Scientist: The target is a B30.2/SPRY domain-containing protein from Euteleosteomorpha: MLMLHRTGNKQSRDERKEITAELNREFRAGQYKSSLLSVLQLEEIAEMKEKLPKMVARVELRRVQSYAVDVTLDPDTANVYLVLSDDGKQVHDTYVEKNLPYNSERFYYTAAVLGKESFSSGRFYFEVQVEGKSEWTLGVARESINRRQDITPSPADGFWTVGLGNGNKYKAGPDVALSLQSAPKKVGVFVDYEDGLVSFYDVDTAAHIYSFTGCSFTEKLYPYFSPGLEDDGLNSAPLIITPIN

The starting nanobody, numbered sequentially along its chain, is: ELQLVESGGGLVQAGGSLTVSCAASGRTSKIDIMGWSRQAPGKERELVAGITRYGRTDYADSVKGRFTISRDNAKNTLYLQMNSLKPEDTAMYYCAAGYGRPVGGDFASRLDYWGQGTQVTVSG

Structure prediction before any mutation:
Amino acid sequence: MLMLHRTGNKQSRDERKEITAELNREFRAGQYKSSLLSVLQLEEIAEMKEKLPKMVARVELRRVQSYAVDVTLDPDTANVYLVLSDDGKQVHDTYVEKNLPYNSERFYYTAAVLGKESFSSGRFYFEVQVEGKSEWTLGVARESINRRQDITPSPADGFWTVGLGNGNKYKAGPDVALSLQSAPKKVGVFVDYEDGLVSFYDVDTAAHIYSFTGCSFTEKLYPYFSPGLEDDGLNSAPLIITPIN
Amino acid sequence: ELQLVESGGGLVQAGGSLTVSCAASGRTSKIDIMGWSRQAPGKERELVAGITRYGRTDYADSVKGRFTISRDNAKNTLYLQMNSLKPEDTAMYYCAAGYGRPVGGDFASRLDYWGQGTQVTVSG
Repeated sequence: MLMLHRTGNKQSRDERKEITAELNREFRAGQYKSSLLSVLQLEEIAEMKEKLPKMVARVELRRVQSYAVDVTLDPDTANVYLVLSDDGKQVHDTYVEKNLPYNSERFYYTAAVLGKESFSSGRFYFEVQVEGKSEWTLGVARESINRRQDITPSPADGFWTVGLGNGNKYKAGPDVALSLQSAPKKVGVFVDYEDGLVSFYDVDTAAHIYSFTGCSFTEKLYPYFSPGLEDDGLNSAPLIITPIN
Repeated sequence: ELQLVESGGGLVQAGGSLTVSCAASGRTSKIDIMGWSRQAPGKERELVAGITRYGRTDYADSVKGRFTISRDNAKNTLYLQMNSLKPEDTAMYYCAAGYGRPVGGDFASRLDYWGQGTQVTVSG
């Protein structure tokens, strides 16, 4: 049953039909019919090679989505330039510093905020809309991260993140450049605490973006969100924590 | 790499006016804060004026009402208009810039890049 409900590329299929018709017109031998069958089987194999990985990816995404948790932003950790929605689900950057009470848990320089919920075991998943943004960083961070210095998030400093930066460059942490086939509109974040795994997905295409493996988690992990600087309005769209259906 | 080049310094009589300017080149996108600091001989460098990308300013008490900081983000140029100059204003004036935003009005801690300076001498 390699004959699925789909056909291959129409242009390529039309060219092969024409070649096939010419062979049939010139010859009646079983050898040419055998060659025609091989061409049809190659088209079916190419279709499966294209479709099967996408089907597997969607099944994998649905599986990690079953670990969905309700994430709400923690205003006590938010940098003073950030604006959070009343429901704690959206964050964007402004250039106007809020007059907020002192809080030792607040990011002093970095335009970042943590989720309220922390995790120290098991598996969890959440989704974040990044559509319309030219800069953002998201993932998870350990409890003991430095909130007082302007540092680049890295696993060594307790951050496991993917982001979009200057020049439309996607990265995992500071050092791993990512070549994505398309700009994600919504990013899924999956953590398996015991396996030391943090994985990222493009929710709309189900494509796997990146995985941190072999991580040593010994502290509580918090969801981490940086909407990036608003950049004269060019990056004013919010990060949005979205429900998983 | 971000580079800052000052110009416009010189000798001026007490009570006079002078404008110094600073041209930024290199990695100029997303410069948030710019400022002017000065250092007189034997004294510590002090922040004279700072300005954010969106126009929020801060001035040292010693220059309020006399100096005006401004910037042209399209040209990546910083200006300091100095009026009612006093001999005490004699110093090397340094342009500075940074990519971070001020927090709690602390401009000085965010100025990480510096020019070579331009001398302003006020006689009389």

Colleague: All structures and binding effects here are computed, not measured, and may be mistaken.

Scientist: Is the nanobody with S29G better, worse or the same at binding the target?

Colleague: About the same, by prediction. Neither serine nor glycine at this CDR1 position makes a lasting target contact. Neighbouring Lys30 loses its salt bridge to target Glu135, apparently at little cost. The starting design stays.

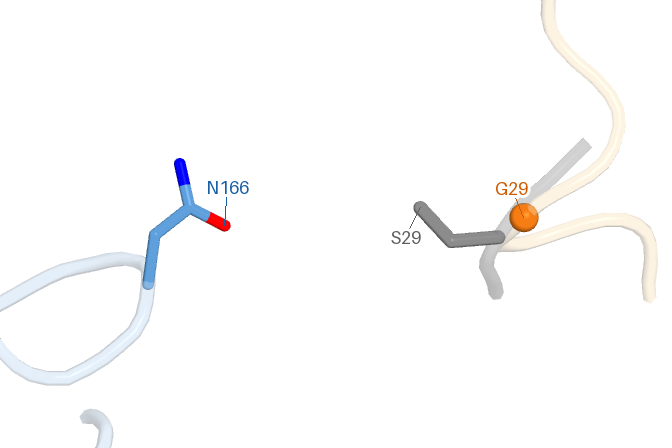
S29G is shown near target Asn166, with the old side chain gray, the new one orange and target residues blue. In every panel, a dashed line is a polar contact in that particular model; the text counts only contacts that most of the models share.

Scientist: Weaker or stronger: the binder with R101T?

Colleague: Far weaker, as modelled. Arg101 in CDR3 rests against target Tyr81, forms a salt bridge with Asp93 and hydrogen-bonds to the backbone of Thr94. The variant has no reliable pose, but short, uncharged threonine probably cannot replace those interactions.

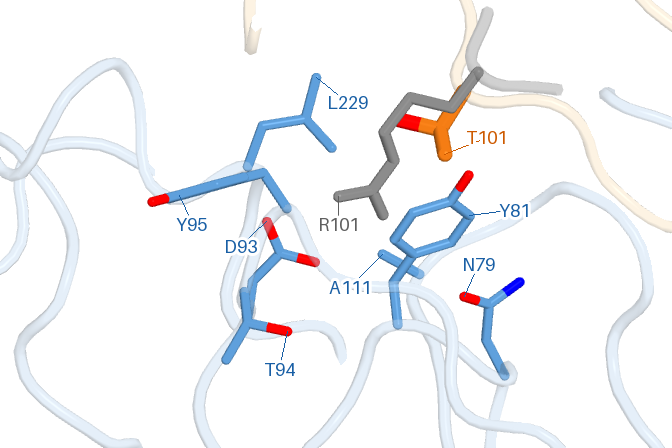
R101T is overlaid on the earlier pose, near target Tyr81, Asp93 and Thr94.

Scientist: Does Y54W make the binder less effective?

Colleague: Yes, it is predicted to. Tyr54 in CDR2 lies against target Tyr95 and Asp232 and hydrogen-bonds to Glu230 and Asp232. The variant's placement is uncertain, though tryptophan's greater bulk and lack of a hydroxyl may suit this acidic loop poorly.

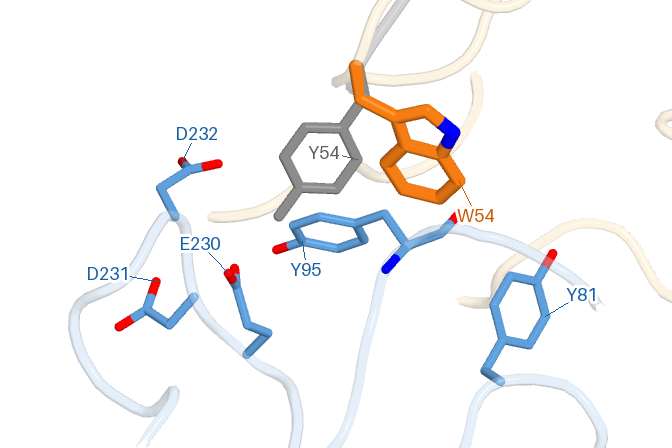
Y54W appears with target Tyr95, Glu230 and Asp232.

Scientist: What would you expect R56S to do to binding, if anything?

Colleague: Probably weaken it. Arg56 in CDR2 pairs with target Glu97, and serine has neither the charge nor the reach for that salt bridge. This is an inference, since no dependable pose emerges.

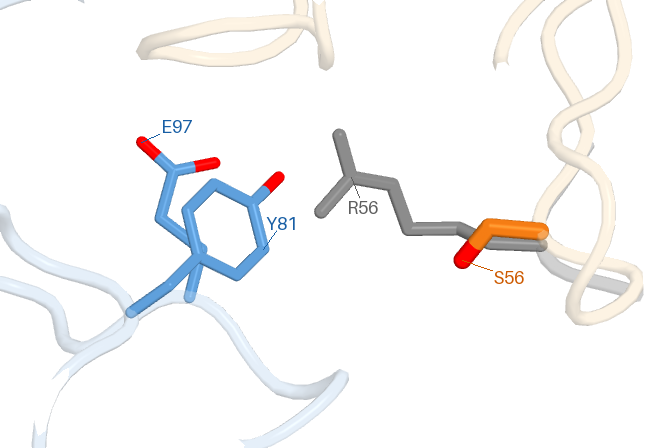
R56S is shown with target Tyr81 and Glu97.

Scientist: Is D32F better, worse or the same, compared with the starting design?

Colleague: Predicted to be better, so it becomes the best design so far. Neither aspartate nor phenylalanine at this CDR1 position touches the target consistently. Binder Arg101 gains contact with target Leu229, so the effect may be indirect, but the contacts offer no clear explanation.

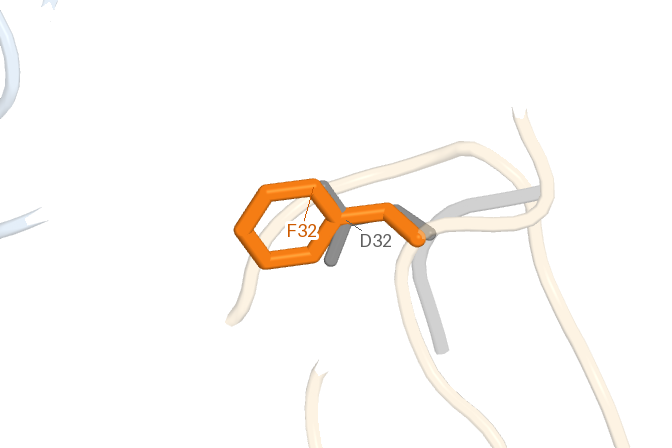
D32F is shown with no target residue close enough to draw.

Scientist: With Phe32 carried forward, is binding weaker or stronger with Y54L?

Colleague: Weaker, in the prediction. Leucine still meets target Tyr95 but loses tyrosine's hydrogen bonds to Glu230 and Asp232. Binder Phe32 and Arg53 now touch that same Tyr95, while binder Arg101 leaves target Leu229. Together with the tryptophan round, this suggests that position 54 needs tyrosine's shape and hydroxyl.

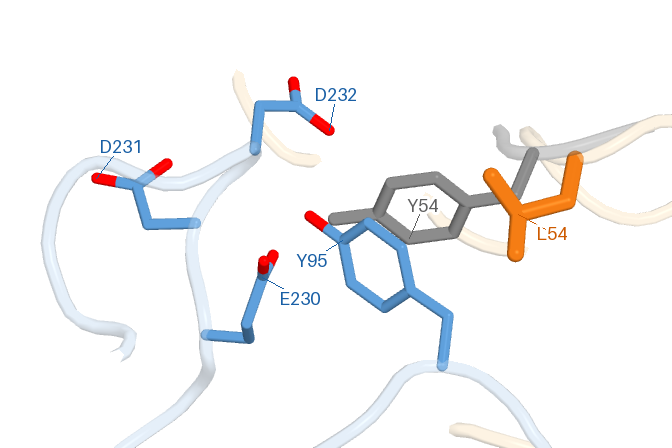
Y54L appears beside target Tyr95, Glu230 and Asp232.

Scientist: Does S109E make the binder less effective?

Colleague: Yes, far less, as computed. Ser109 in CDR3 hydrogen-bonds to the target's Tyr109. The variant cannot be placed with confidence, but a longer, negatively charged side chain may not fit where that small hydroxyl does.

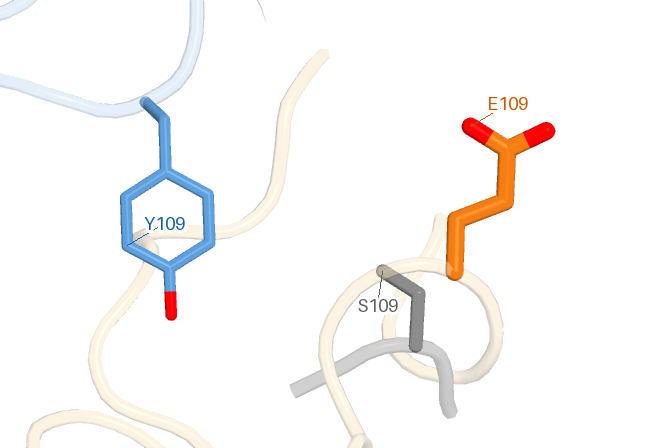
The binder's S109E change is shown beside target Tyr109.

Scientist: What do you expect from R110K?

Colleague: Probably weaker binding. Arg110 in CDR3 leans on target Tyr109 and forms a salt bridge with Asp150. Lysine keeps the tyrosine contact but loses the bridge, and binder Val103 slips away from target Tyr109. Positive charge alone seems insufficient without arginine's reach and broad guanidinium group.

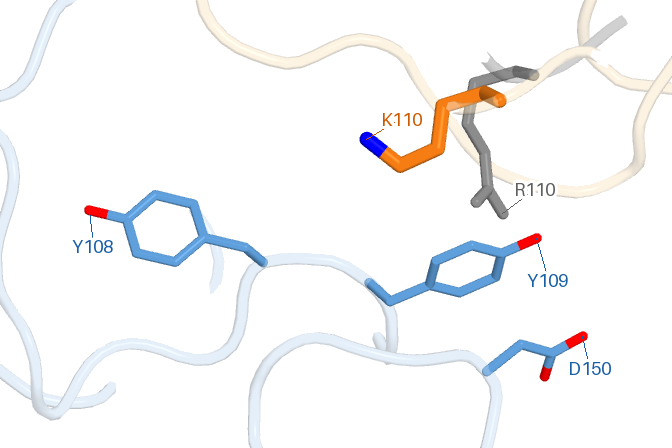
R110K appears with target Tyr108, Tyr109 and Asp150.

Scientist: Is P102F better, worse or the same, against the best design so far?

Colleague: Far worse, by prediction. The backbone of Pro102 in CDR3 hydrogen-bonds to target Tyr81. Proline's rigid ring may shape the loop for that bond, while phenylalanine adds bulk and backbone freedom. There is no trustworthy pose to confirm this.

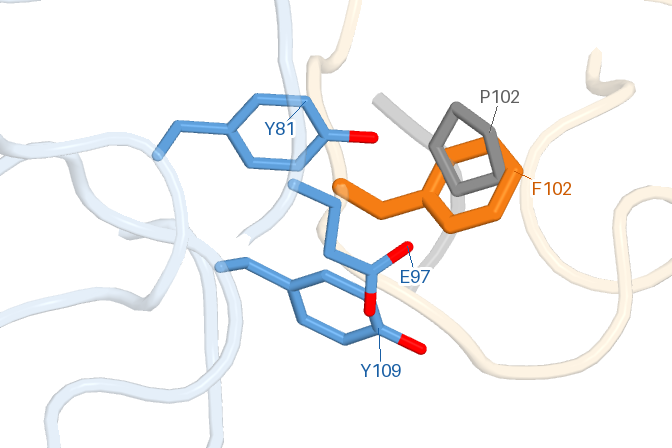
P102F is overlaid on the earlier pose, near target Tyr81, Glu97 and Tyr109.

Scientist: Weaker or stronger with R110S?

Colleague: Much weaker, as modelled. The variant's pose is unresolved, but serine is presumably too short to cover target Tyr109, and it cannot form arginine's salt bridge with Asp150. Lysine at least keeps the tyrosine contact, which could explain its smaller penalty.

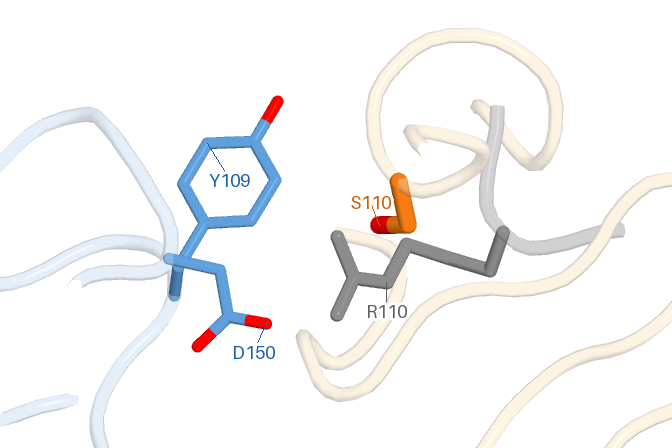
R110S is shown with target Tyr109 and Asp150.

Scientist: Does V103L make binding less effective?

Colleague: Yes, the predicted loss is large. Val103 in CDR3 nestles against target Tyr108 and Tyr109. Leucine is also hydrophobic but extends farther, so crowding is plausible, although its own contacts remain uncertain.

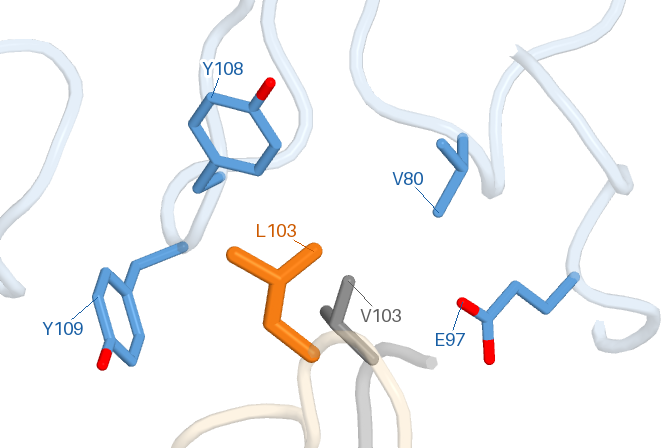
V103L appears near target Val80, Tyr108 and Tyr109.

Scientist: What would you expect P102D to do?

Colleague: Probably weaken binding greatly. No convincing pose shows whether the backbone bond to target Tyr81 survives. With aromatic and acidic replacements both faring badly, the likely common cause is losing proline's compact, constrained shape.

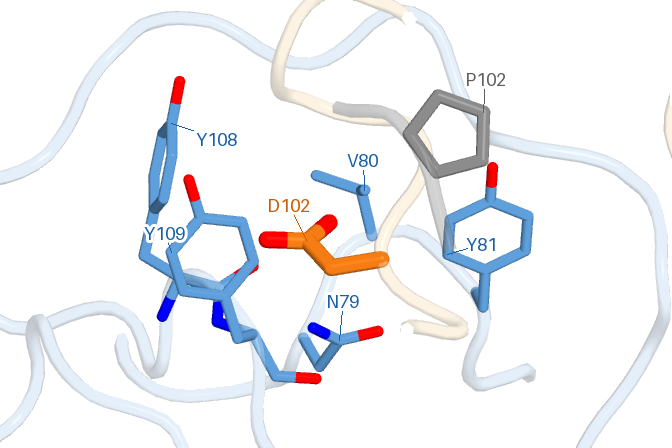
P102D is overlaid on the earlier pose, near target Val80, Tyr81 and Tyr108.

Scientist: Is G104Y better, worse or the same?

Colleague: Better, as computed, and it is kept alongside D32F. Gly104 in CDR3 offers only a backbone hydrogen bond to target Glu97. Tyrosine preserves it and adds packing against target Val80, Tyr102 and Tyr108. Covering that surface apparently outweighs two losses: binder Lys30's bridge to target Glu135, and binder Arg101's contact with target Leu229.

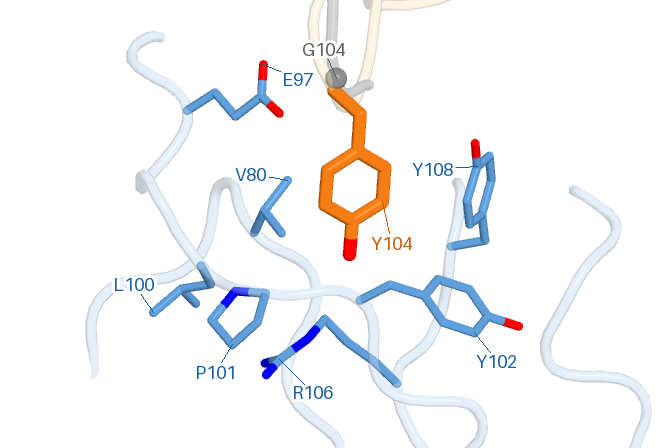
G104Y is shown among target Val80, Glu97, Tyr102 and Tyr108.

Scientist: Weaker or stronger when V103A is added?

Colleague: Predicted to be stronger, so it is carried forward too. Alanine retains valine's contacts with target Tyr108 and Tyr109. Binder Tyr104 gains a hydrogen bond to the backbone of target Pro101, and binder Asp106 now touches and hydrogen-bonds to target Tyr109. A smaller side chain may let the loop settle closer, consistent with leucine's poor showing.

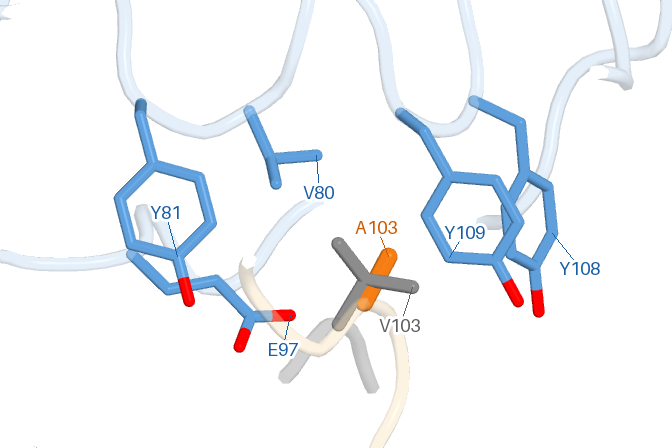
V103A appears near target Val80, Tyr108 and Tyr109.

Scientist: Does Y104G make this design less effective?

Colleague: Yes, far less, by prediction. Here the binder's tyrosine lies against target Val80, Pro101, Tyr102 and Tyr108, with hydrogen bonds to Arg106 and the Pro101 backbone. Glycine holds no stable contact, even losing the backbone bond to target Glu97. The benefit of Ala103 in the binder may therefore depend on Tyr104.

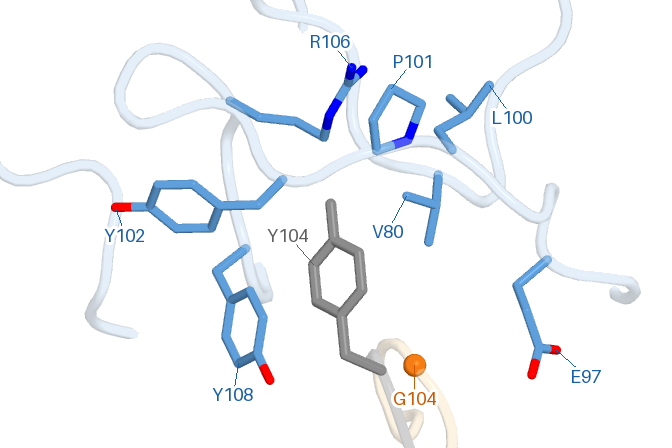
Y104G is shown among target Val80, Pro101, Tyr102, Arg106 and Tyr108.

Scientist: Which design is best overall?

Colleague: D32F+G104Y+V103A, which is predicted to bind far better than the start, with moderate confidence in its interface: ELQLVESGGGLVQAGGSLTVSCAASGRTSKIFIMGWSRQAPGKERELVAGITRYGRTDYADSVKGRFTISRDNAKNTLYLQMNSLKPEDTAMYYCAAGYGRPAYGDFASRLDYWGQGTQVTVSG

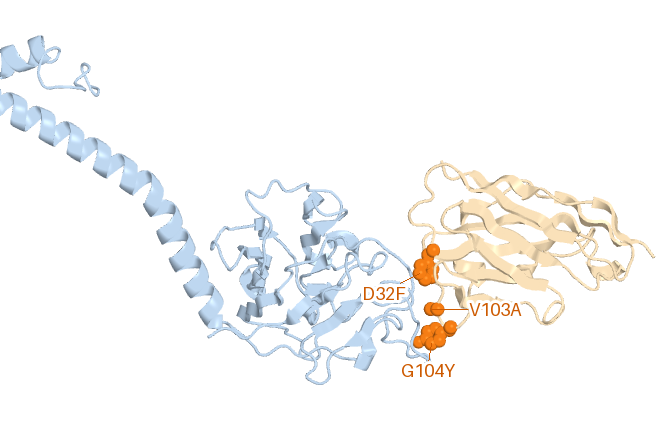
The whole final complex shows the target in pale blue and the binder in pale orange, with side chains that differ from the start as orange spheres.

Scientist: What does this target want from a binder?

Colleague: The predictions favor a CDR3 that fits against the target's tyrosines and pairs with nearby acidic residues. That means arginine at binder positions 101 and 110, reaching target Asp93 and Asp150. Between them, the binder does best with proline at 102, a small alanine at 103 and tyrosine at 104 for packing and hydrogen bonds, while Asp106 meets target Tyr109.

In CDR2, they favor tyrosine at 54 for hydrogen bonds to target Glu230 and Asp232, with binder Arg53 also pairing with that aspartate. Phenylalanine at binder position 32 helps for unclear reasons.

On the binder, they argue against shortening the arginines at 56, 101 or 110, replacing Pro102 or Tyr54, enlarging residue 103, returning 104 to glycine or putting glutamate at 109. Even conservative swaps, such as R110K and V103L, are predicted to weaken binding.